# Side-chain substitutions in a minibinder against a bacterial NUDIX hydrolase

The site on this bacterial NUDIX hydrolase poses a problem of mixed chemistry. Glutamates and arginines crowd together on one helix, beside exposed backbone and near strands bearing aromatic side chains, so a binder must accommodate both charges while covering nonpolar surface. All structures and binding outcomes described here were computed, not measured.

Target sequence: MPRDVSVTVGAHLFNLRVAAIIRRQGNVLVNRLRDQDFWFLPGGRVQEGEATREALLRELREELGAECRAHRPVFFHENFFRHDGKRFHEVCVYYDVELPPDAATLSDVSAADGGIDLEWLELTQLSSINLQPPFLPSRLQTLPLGLEHVVSRN

Starting 93-residue minibinder: YYNYYGYDDDDYDDEDDEMTEEDEEMVKELREALEKFYELKKKKASKDAYKEVLKAFKEIEKKAKKSNNPEVKKYRRRARRMRKLVRKAIKAQ

A model of the two together, with the target as the first chain:
């Protein structure tokens, strides 16, 4: 089985990640763990031998049960943060993604027994919720025309 | 926590990089069941055809629940979600 591109480099754990910006009728698809007070975009870590587009499509098949179409990368995000006493250095590539027509029932999936909840949130309301990472709430309504480089620390 | 970037907490456990051979076989089974599910969706299969895939996701969820490896937690959640999606698809027919 392929391994995640996840490796300790000095004091940091490096991860290569992908995430999907899935917009529909003024809304964006997000995940929330039931015990957490923040939302996040669907995605995951890239595995060995995968391009970022391939990794994203694999993660979305596994997480959403859907054959999505990844159009283009829109953000290249370098992220330096601490979590649970560890230091992280992550690169995440964000894609503009389209759900297939037969995925209309995905919003009905519930993780009532303690998993991740999928939700559609209004793009005009993102500044009033805790969507992570923090650069996203102001950037999803109008995506950049090209690939934009973003750096976050802390 | 600030600087959470919308990830499942399990993505940050570095001690769980080593899956057992049994854990890896379970992930392979999950991916095979997903492939079957997509094939059935494409050909708009009957509810009876979905029952085998439902059984596969149920069995994967049970195997994942028995594992002591924290990395396996995400595959348990994925199998559970897929089980619910398939069950809902069966009921909608």
């Amino acid at each position: 089985m392929p391994r995640d591109v996840s490796v300790t480099v000095g004091a940091h754990l490096f991860n290569l990640r992908v995430a999907a910006i899935i917009r529909r009728q003024g809304n964006v698809l997000v995940n929330r763990l039931r015990d957490q007070d923040f939302w996040f975009l669907p995605g995951g870590r890239v595995q060995e031998g995968e391009a970022t587009r391939e990794a994203l499509l694999r993660e979305l098949r596994e997480e959403l049960g859907a054959e999505c179409r990844a159009h283009r990368p829109v953000f290249f995000h370098e992220n330096f943060f601490r979590h649970d006493g560890k230091r992280f250095h992550e690169v995440c590539v964000y894609y503009d993604v389209e759900l297939p027509p037969d995925a209309a029932t995905l919003s009905d999936v519930s993780a009532a027994d303690g998993g991740i909840d999928l939700e559609w949130l209004e793009l005009t309301q993102l500044s009033s919720i805790n969507l992570q990472p923090p650069f996203l709430p102001s950037r999803l309504q109008t995506l950049p025309l090209g690939l934009e480089h973003v750096v976050s620390r802390n | 926590y600030y600087n959470y970037y919308g990830y499942d907490d399990d993505d940050y456990d570095d001690e769980d990089d080593e899956m057992t051979e049994e854990d890896e076989e379970m992930v392979k089974e999950l991916r095979e069941a997903l492939e079957k599910f997509y094939e059935l969706k494409k050909k708009k299969a009957s509810k009876d055809a979905y029952k085998e895939v439902l059984k596969a996701f149920k069995e994967i969820e049970k195997k994942a629940k028995k594992s002591n490896n924290p990395e396996v937690k995400k595959y348990r959640r994925r199998a559970r979600r897929m089980r619910k999606l398939v069950r809902k698809a069966i009921k909608a027919q």

## Round 1: N3K/E35Q/R78H

Introduced into the starting design, N3K/E35Q/R78H severely impaired predicted binding, and no reliable pose emerged. Binder Arg78, on helix 3, had formed salt bridges with target Glu59 and Glu62, whereas binder Asn3 only grazed the target and Glu35 made no stable contact. A shorter, mostly neutral histidine would poorly replace those bridges, a plausible but unisolated cause.

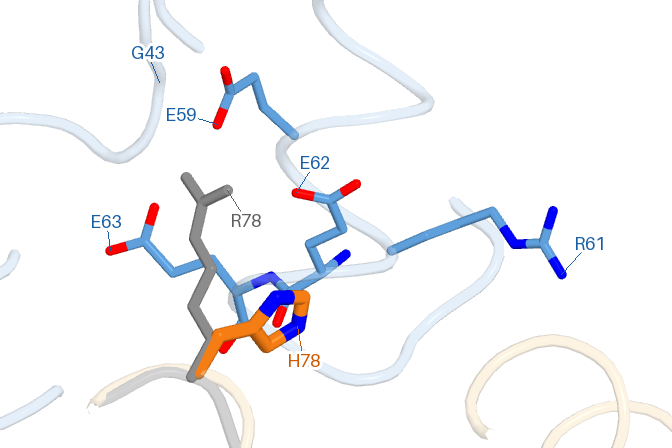
R78H near target Glu59, Glu62 and Glu63, with the variant laid onto the earlier pose (old side chain gray, new one orange, target residues blue). Throughout, dashed lines are the polar contacts of just the one model drawn; the text goes by what most predictions agree on, which may be fewer bonds.

## Round 2: R31W/Y38W

The predicted outcome for R31W/Y38W, against the starting design, was a loss. On binder helix 1, Arg31 had paired with target Glu62, while Tyr38 lay against target Arg61, Gly65, Ala66 and Glu67 and hydrogen-bonded to the backbone there. The variant could not be placed with confidence. Lost charge pairing or excess bulk may have been responsible.

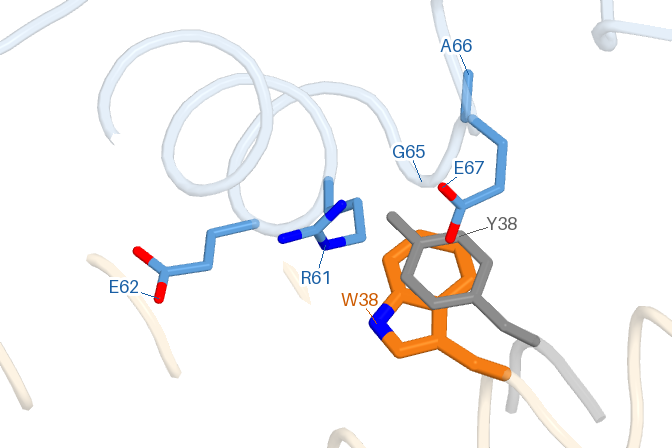
Y38W beside target Arg61, Gly65, Ala66 and Glu67.

## Round 3: Y1G/N3G/D14N

The binder was altered by Y1G/N3G/D14N, and its modelled grip stayed about as it was. All three positions lay in its long N-terminal loop, where Tyr1 and Asn3 had little or no contact. Asn14 gave up the salt bridge from Asp14 to target Lys86, suggesting that this pair was dispensable. The starting design was retained.

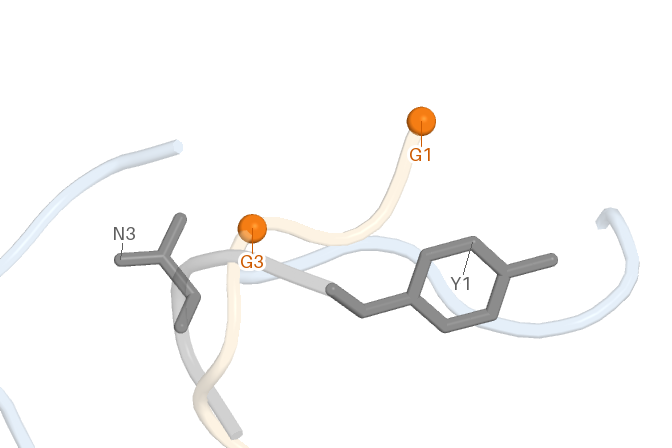
N3G and Y1G, with the old binder laid onto the new pose and no target residue close enough to draw.

## Round 4: D16Y/E35D

The model suggested that D16Y/E35D raised affinity, and the variant became the running best. Binder loop position 16 made no lasting contact before or after. On helix 1, Asp35 formed a salt bridge with target Arg61 that Glu35 had not, although binder Tyr4 and Arg81 lost packing on target His83 and Val109, respectively. The shorter acid may have placed its charge better, but neither substitution was tested alone.

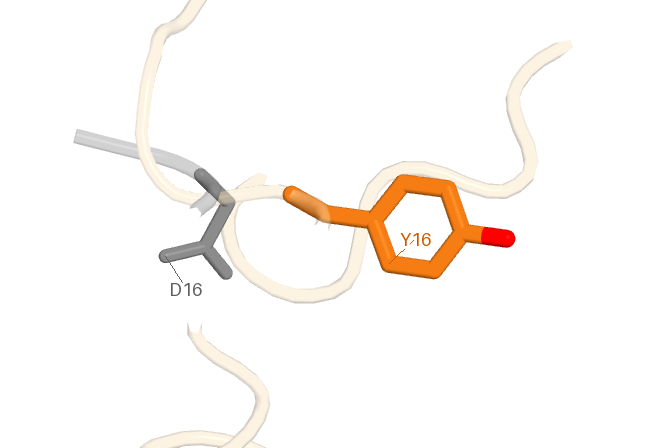
D16Y, with no target residue near enough to be shown.

## Round 5: D14S/E18D/L34Q

Swapped into the running best, D14S/E18D/L34Q weakened predicted binding and left the pose uncertain. Binder Asp14 and Glu18 had paired with target Lys86 and Arg3, respectively, and Leu34 on helix 1 had rested against target Glu62. Since the Lys86 bridge had seemed expendable in round 3, shortening the acid at 18 or placing a polar amide at 34 was the likelier cause.

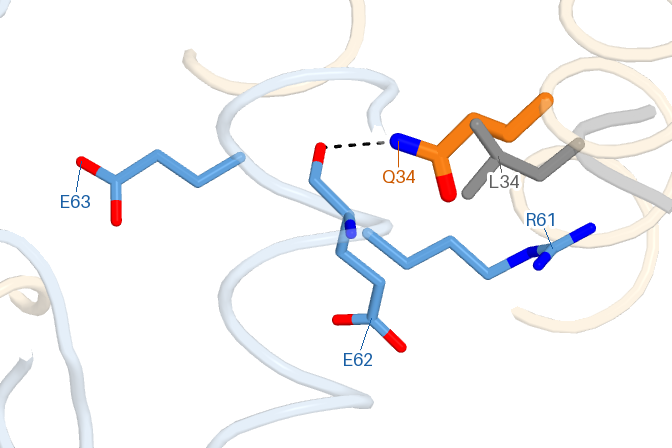
L34Q next to target Arg61, Glu62 and Glu63.

## Round 6: Y38F

For Y38F, the computed outcome against the running best was a large gain, and it was carried forward. Binder Phe38 kept the packing against target Arg61, Gly65, Ala66 and Glu67 but lacked the tyrosine's hydrogen bonds to the Gly65 and Ala66 backbone. Binder Lys84 also gained contacts with target Val109 and Ser110. The hydroxyl may have cost more to bury than its bonds repaid, or kept the ring from seating well.

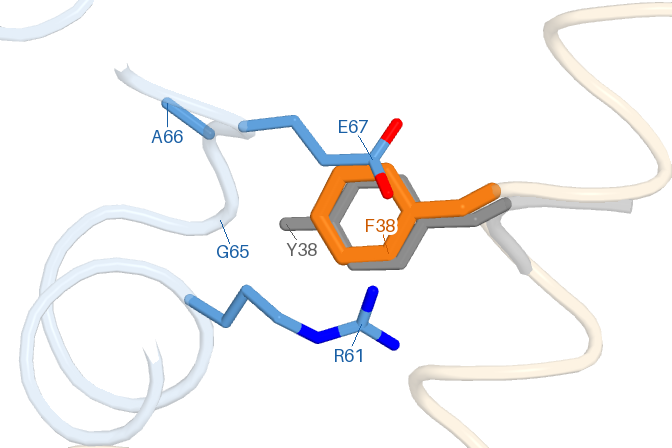
Y38F against target Arg61, Gly65, Ala66 and Glu67.

## Round 7: Y1G/K73R/M82H

With Y1G/K73R/M82H, the binder's predicted grip loosened relative to the running best. Binder positions 1 and 73 stayed clear of the target. On helix 3, His82 exchanged the methionine's packing on target Gly65 for a hydrogen bond to the Glu62 backbone. Binder Lys41 lost its salt bridge to target Asp102, and binder Leu85 its contact with target Leu106. No single cause could be assigned.

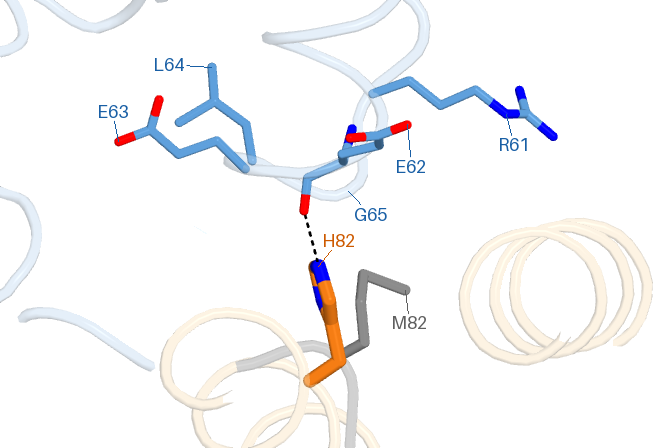
M82H beside target Arg61 through Gly65.

## Round 8: Y1G

According to the model, Y1G left affinity about level with the running best, and it was not kept. Neither residue at the binder's N-terminus engaged the target steadily, although binder Arg77 picked up a contact with target Gly114. This pointed to K73R, M82H or their combination as the source of the previous loss.

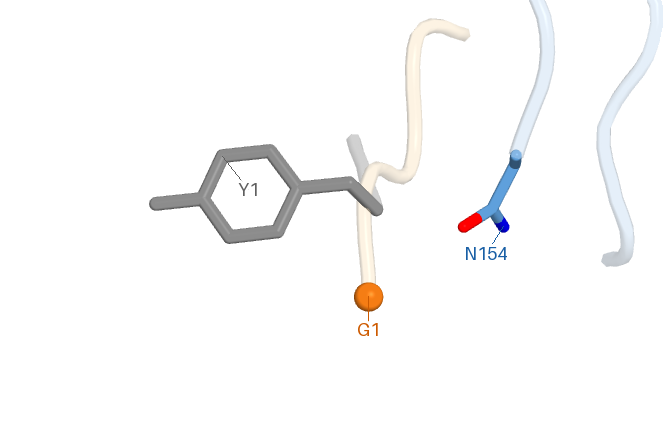
Y1G near target Asn154.

## Round 9: R77Y

Placed in the running best, R77Y did not appreciably alter predicted binding and was set aside. Arg77 on binder helix 3 had contacted target Ala111 and Ile116. Tyr77 lay along target Gly114, Gly115 and Ile116 and hydrogen-bonded to the Gly114 backbone. This surface appeared to accept either large side chain, and the added bond brought no net benefit.

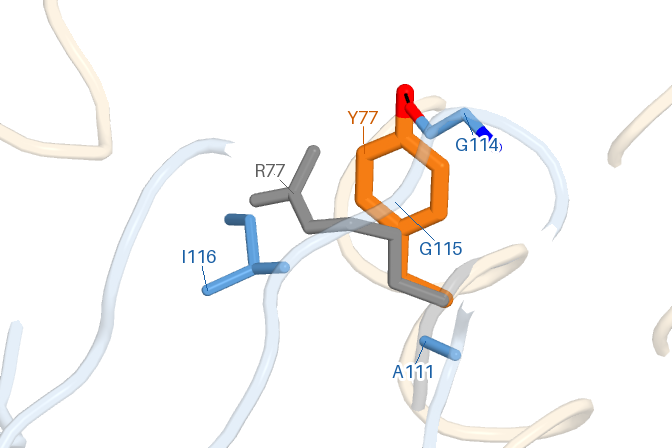
R77Y with target Ala111, Gly114, Gly115 and Ile116.

## Round 10: R76L

The modelled result for R76L was a wash, leaving the running best unchanged. Neither arginine nor leucine at this position on binder helix 3 held a contact with the target, which probably explains why removing the charge mattered little.

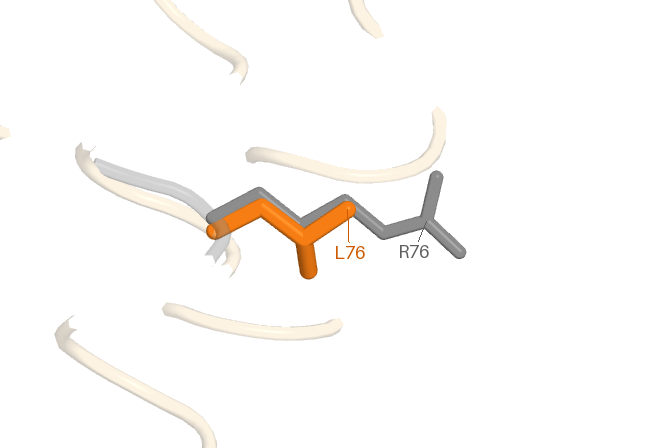
R76L, with no target residue within drawing range.

## Round 11: K74I/M82I

Binder helix 3 was altered by K74I/M82I, and the expected grip remained close to that of the running best, which was retained. Ile74 lost the lysine's marginal contact with target Glu59, while Ile82 covered target Gly65 as methionine had, apparently an adequate nonpolar replacement. Contacts gained elsewhere included a salt bridge from binder Lys42 to target Glu67.

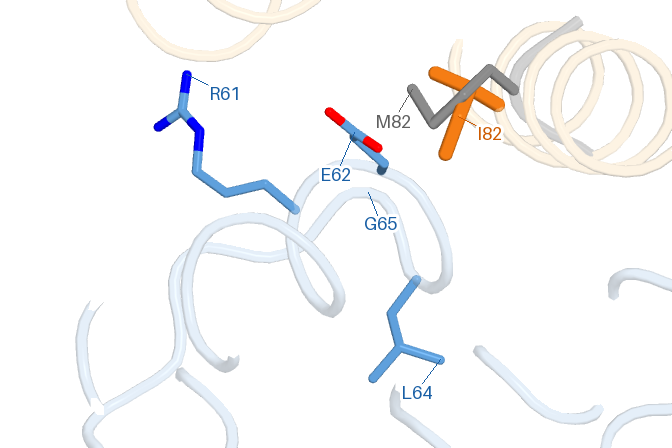
M82I near target Arg61, Glu62, Leu64 and Gly65.

## Round 12: Y4A/F37Y/M82H

The model put affinity lower with Y4A/F37Y/M82H than in the running best. Binder loop position 4 only brushed target Gln132 and Pro133 before and after, as helix 1 position 37 did target Gly65. Binder His82 again replaced Gly65 packing with a bond to the target's Glu62 backbone. M82H was shared with the loss in round 7, but was isolated in neither.

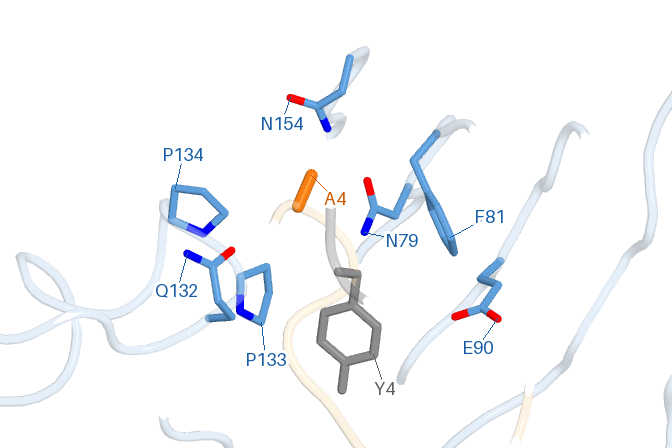
Y4A near target Asn79, Gln132, Pro133 and Pro134.

## Round 13: N3S

Swapped into the running best, N3S left predicted binding essentially unchanged and was not adopted. Binder Asn3 had skimmed target Phe81, Arg82 and His83, and Ser3 just reached target Phe38. Such glancing loop contacts probably contributed little.

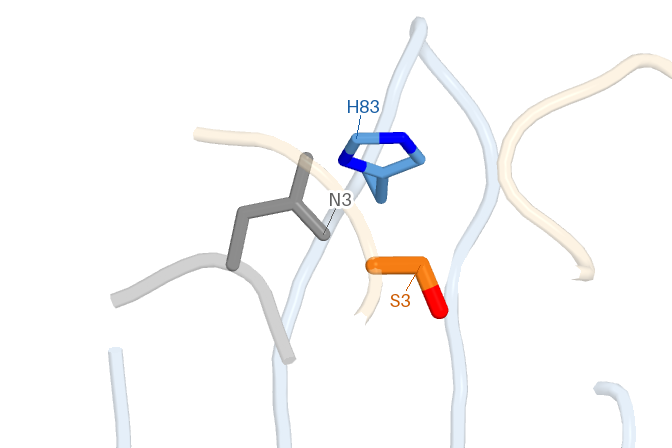
N3S near target His83, with the old binder laid onto the new pose.

## Round 14: L30F/L34V/M82H

The computed outcome for L30F/L34V/M82H was a gain, and this variant became the running best. On binder helix 1, Phe30 reached target Glu62, which Leu30 had not, while the smaller Val34 largely withdrew from target Arg61 and Glu62. Binder His82 left target Gly65 and hydrogen-bonded to the backbone of both Arg61 and Glu62. Binder Arg31 and Tyr75 gained hydrogen bonds to target Gln47 and Glu62, respectively, though the salt bridges to target Asp102 and Arg45 were lost.

Because His82 had appeared in two losses, its value may depend on its neighbors. Repacking at 30 and 34 could have made room for it, but the three effects were not separated.

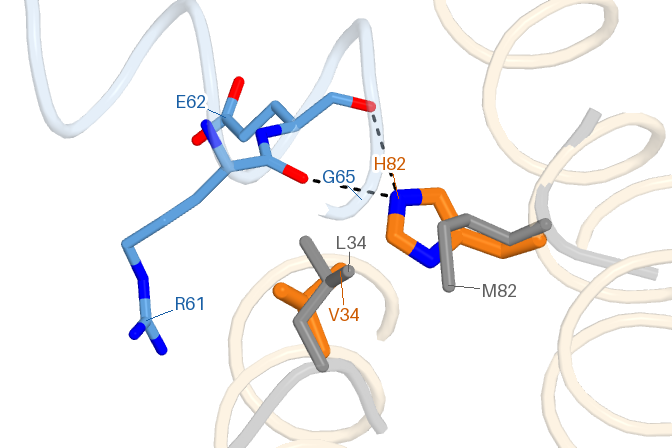
M82H and L34V around target Arg61, Glu62 and Gly65.

## Round 15: Y4V/V27W/H82V

Y4V/V27W/H82V loosened the binder's modelled hold relative to the running best, and the pose shifted. Binder Val82 could not make the histidine's hydrogen bonds to target Arg61 and Glu62. Binder position 4 moved from target Gln132 and Pro133 to Phe38, and Trp27 on helix 1 extended the valine's contact with target Met1 to Pro2. Binder Tyr7 lost packing on target Arg17, and binder Tyr12 on target His83 and Phe88. The lost bonds or the displacement may explain the decline.

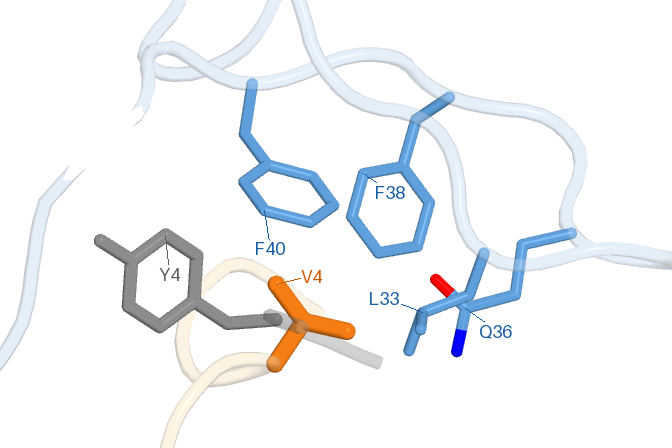
Y4V near target Leu33, Gln36, Phe38 and Phe40, with the old binder laid onto the new pose.

## Round 16: Y1G/Y4A/D8G

The model suggested that Y1G/Y4A/D8G left affinity about where it was, so the running best stood. In the binder loop, Gly1 lost a faint contact with target Arg82, Ala4 moved from target Gln132 and Pro133 to Phe38, and position 8 stayed in only light contact, including with target Leu33. The ring at position 4 thus seemed unnecessary, making it a less likely cause of the losses in rounds 12 and 15.

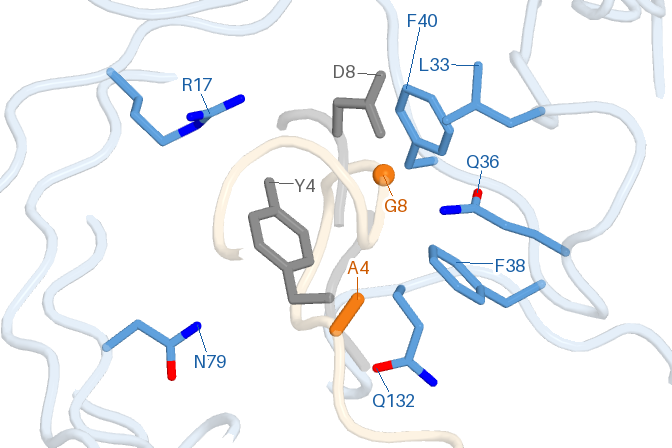
Y4A and D8G among target Arg17, Leu33, Gln36, Phe38, Phe40 and Gln132.

## The resulting design

The best design came from round 14 and carried D16Y/L30F/L34V/E35D/Y38F/M82H. Its interface was modelled with confidence, and its predicted binding was far better than at the start.

Final sequence: YYNYYGYDDDDYDDEYDEMTEEDEEMVKEFREAVDKFFELKKKKASKDAYKEVLKAFKEIEKKAKKSNNPEVKKYRRRARRHRKLVRKAIKAQ

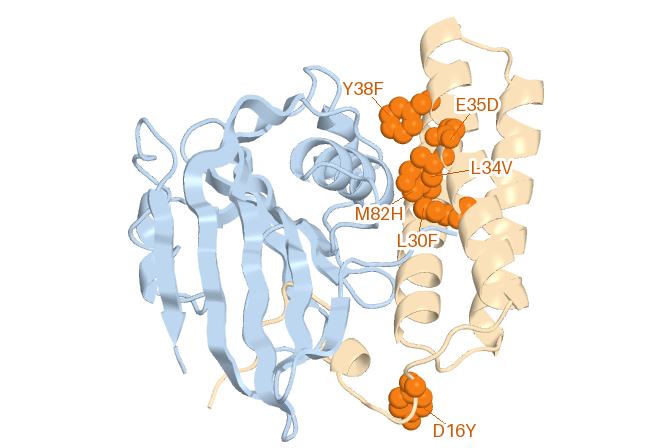
The final complex, with the target pale blue, the binder pale orange and side chains that differ from the start as orange spheres.

## What the target wants from a binder

The predictions favored a binder whose helices 1 and 3 enclose target Glu59 through Glu67. The clearest preference was for phenylalanine over tyrosine at binder position 38, a nonpolar ring lying across target Arg61 and Gly65 to Glu67. Less directly, they favored a short acid at 35 facing target Arg61, and arginines at 31 and 78 facing the target's glutamates. Phe30, Val34 and the backbone-bonding His82 were favored as a set; with leucines at 30 and 34, methionine or isoleucine served at 82.

Binder Arg81, against target Glu63, Val109 and Leu118, and Tyr7 and Tyr12, against the target's strands, also carried the modelled interface but were never varied. Binder positions 1, 3, 4, 8, 14, 74, 76 and 77 each tolerated a substitution. The predictions argued for avoiding histidine at 78, tryptophans at 31 and 38, glutamine at 34, and tryptophan at 27 with valine at 82, although each was tested only alongside other changes.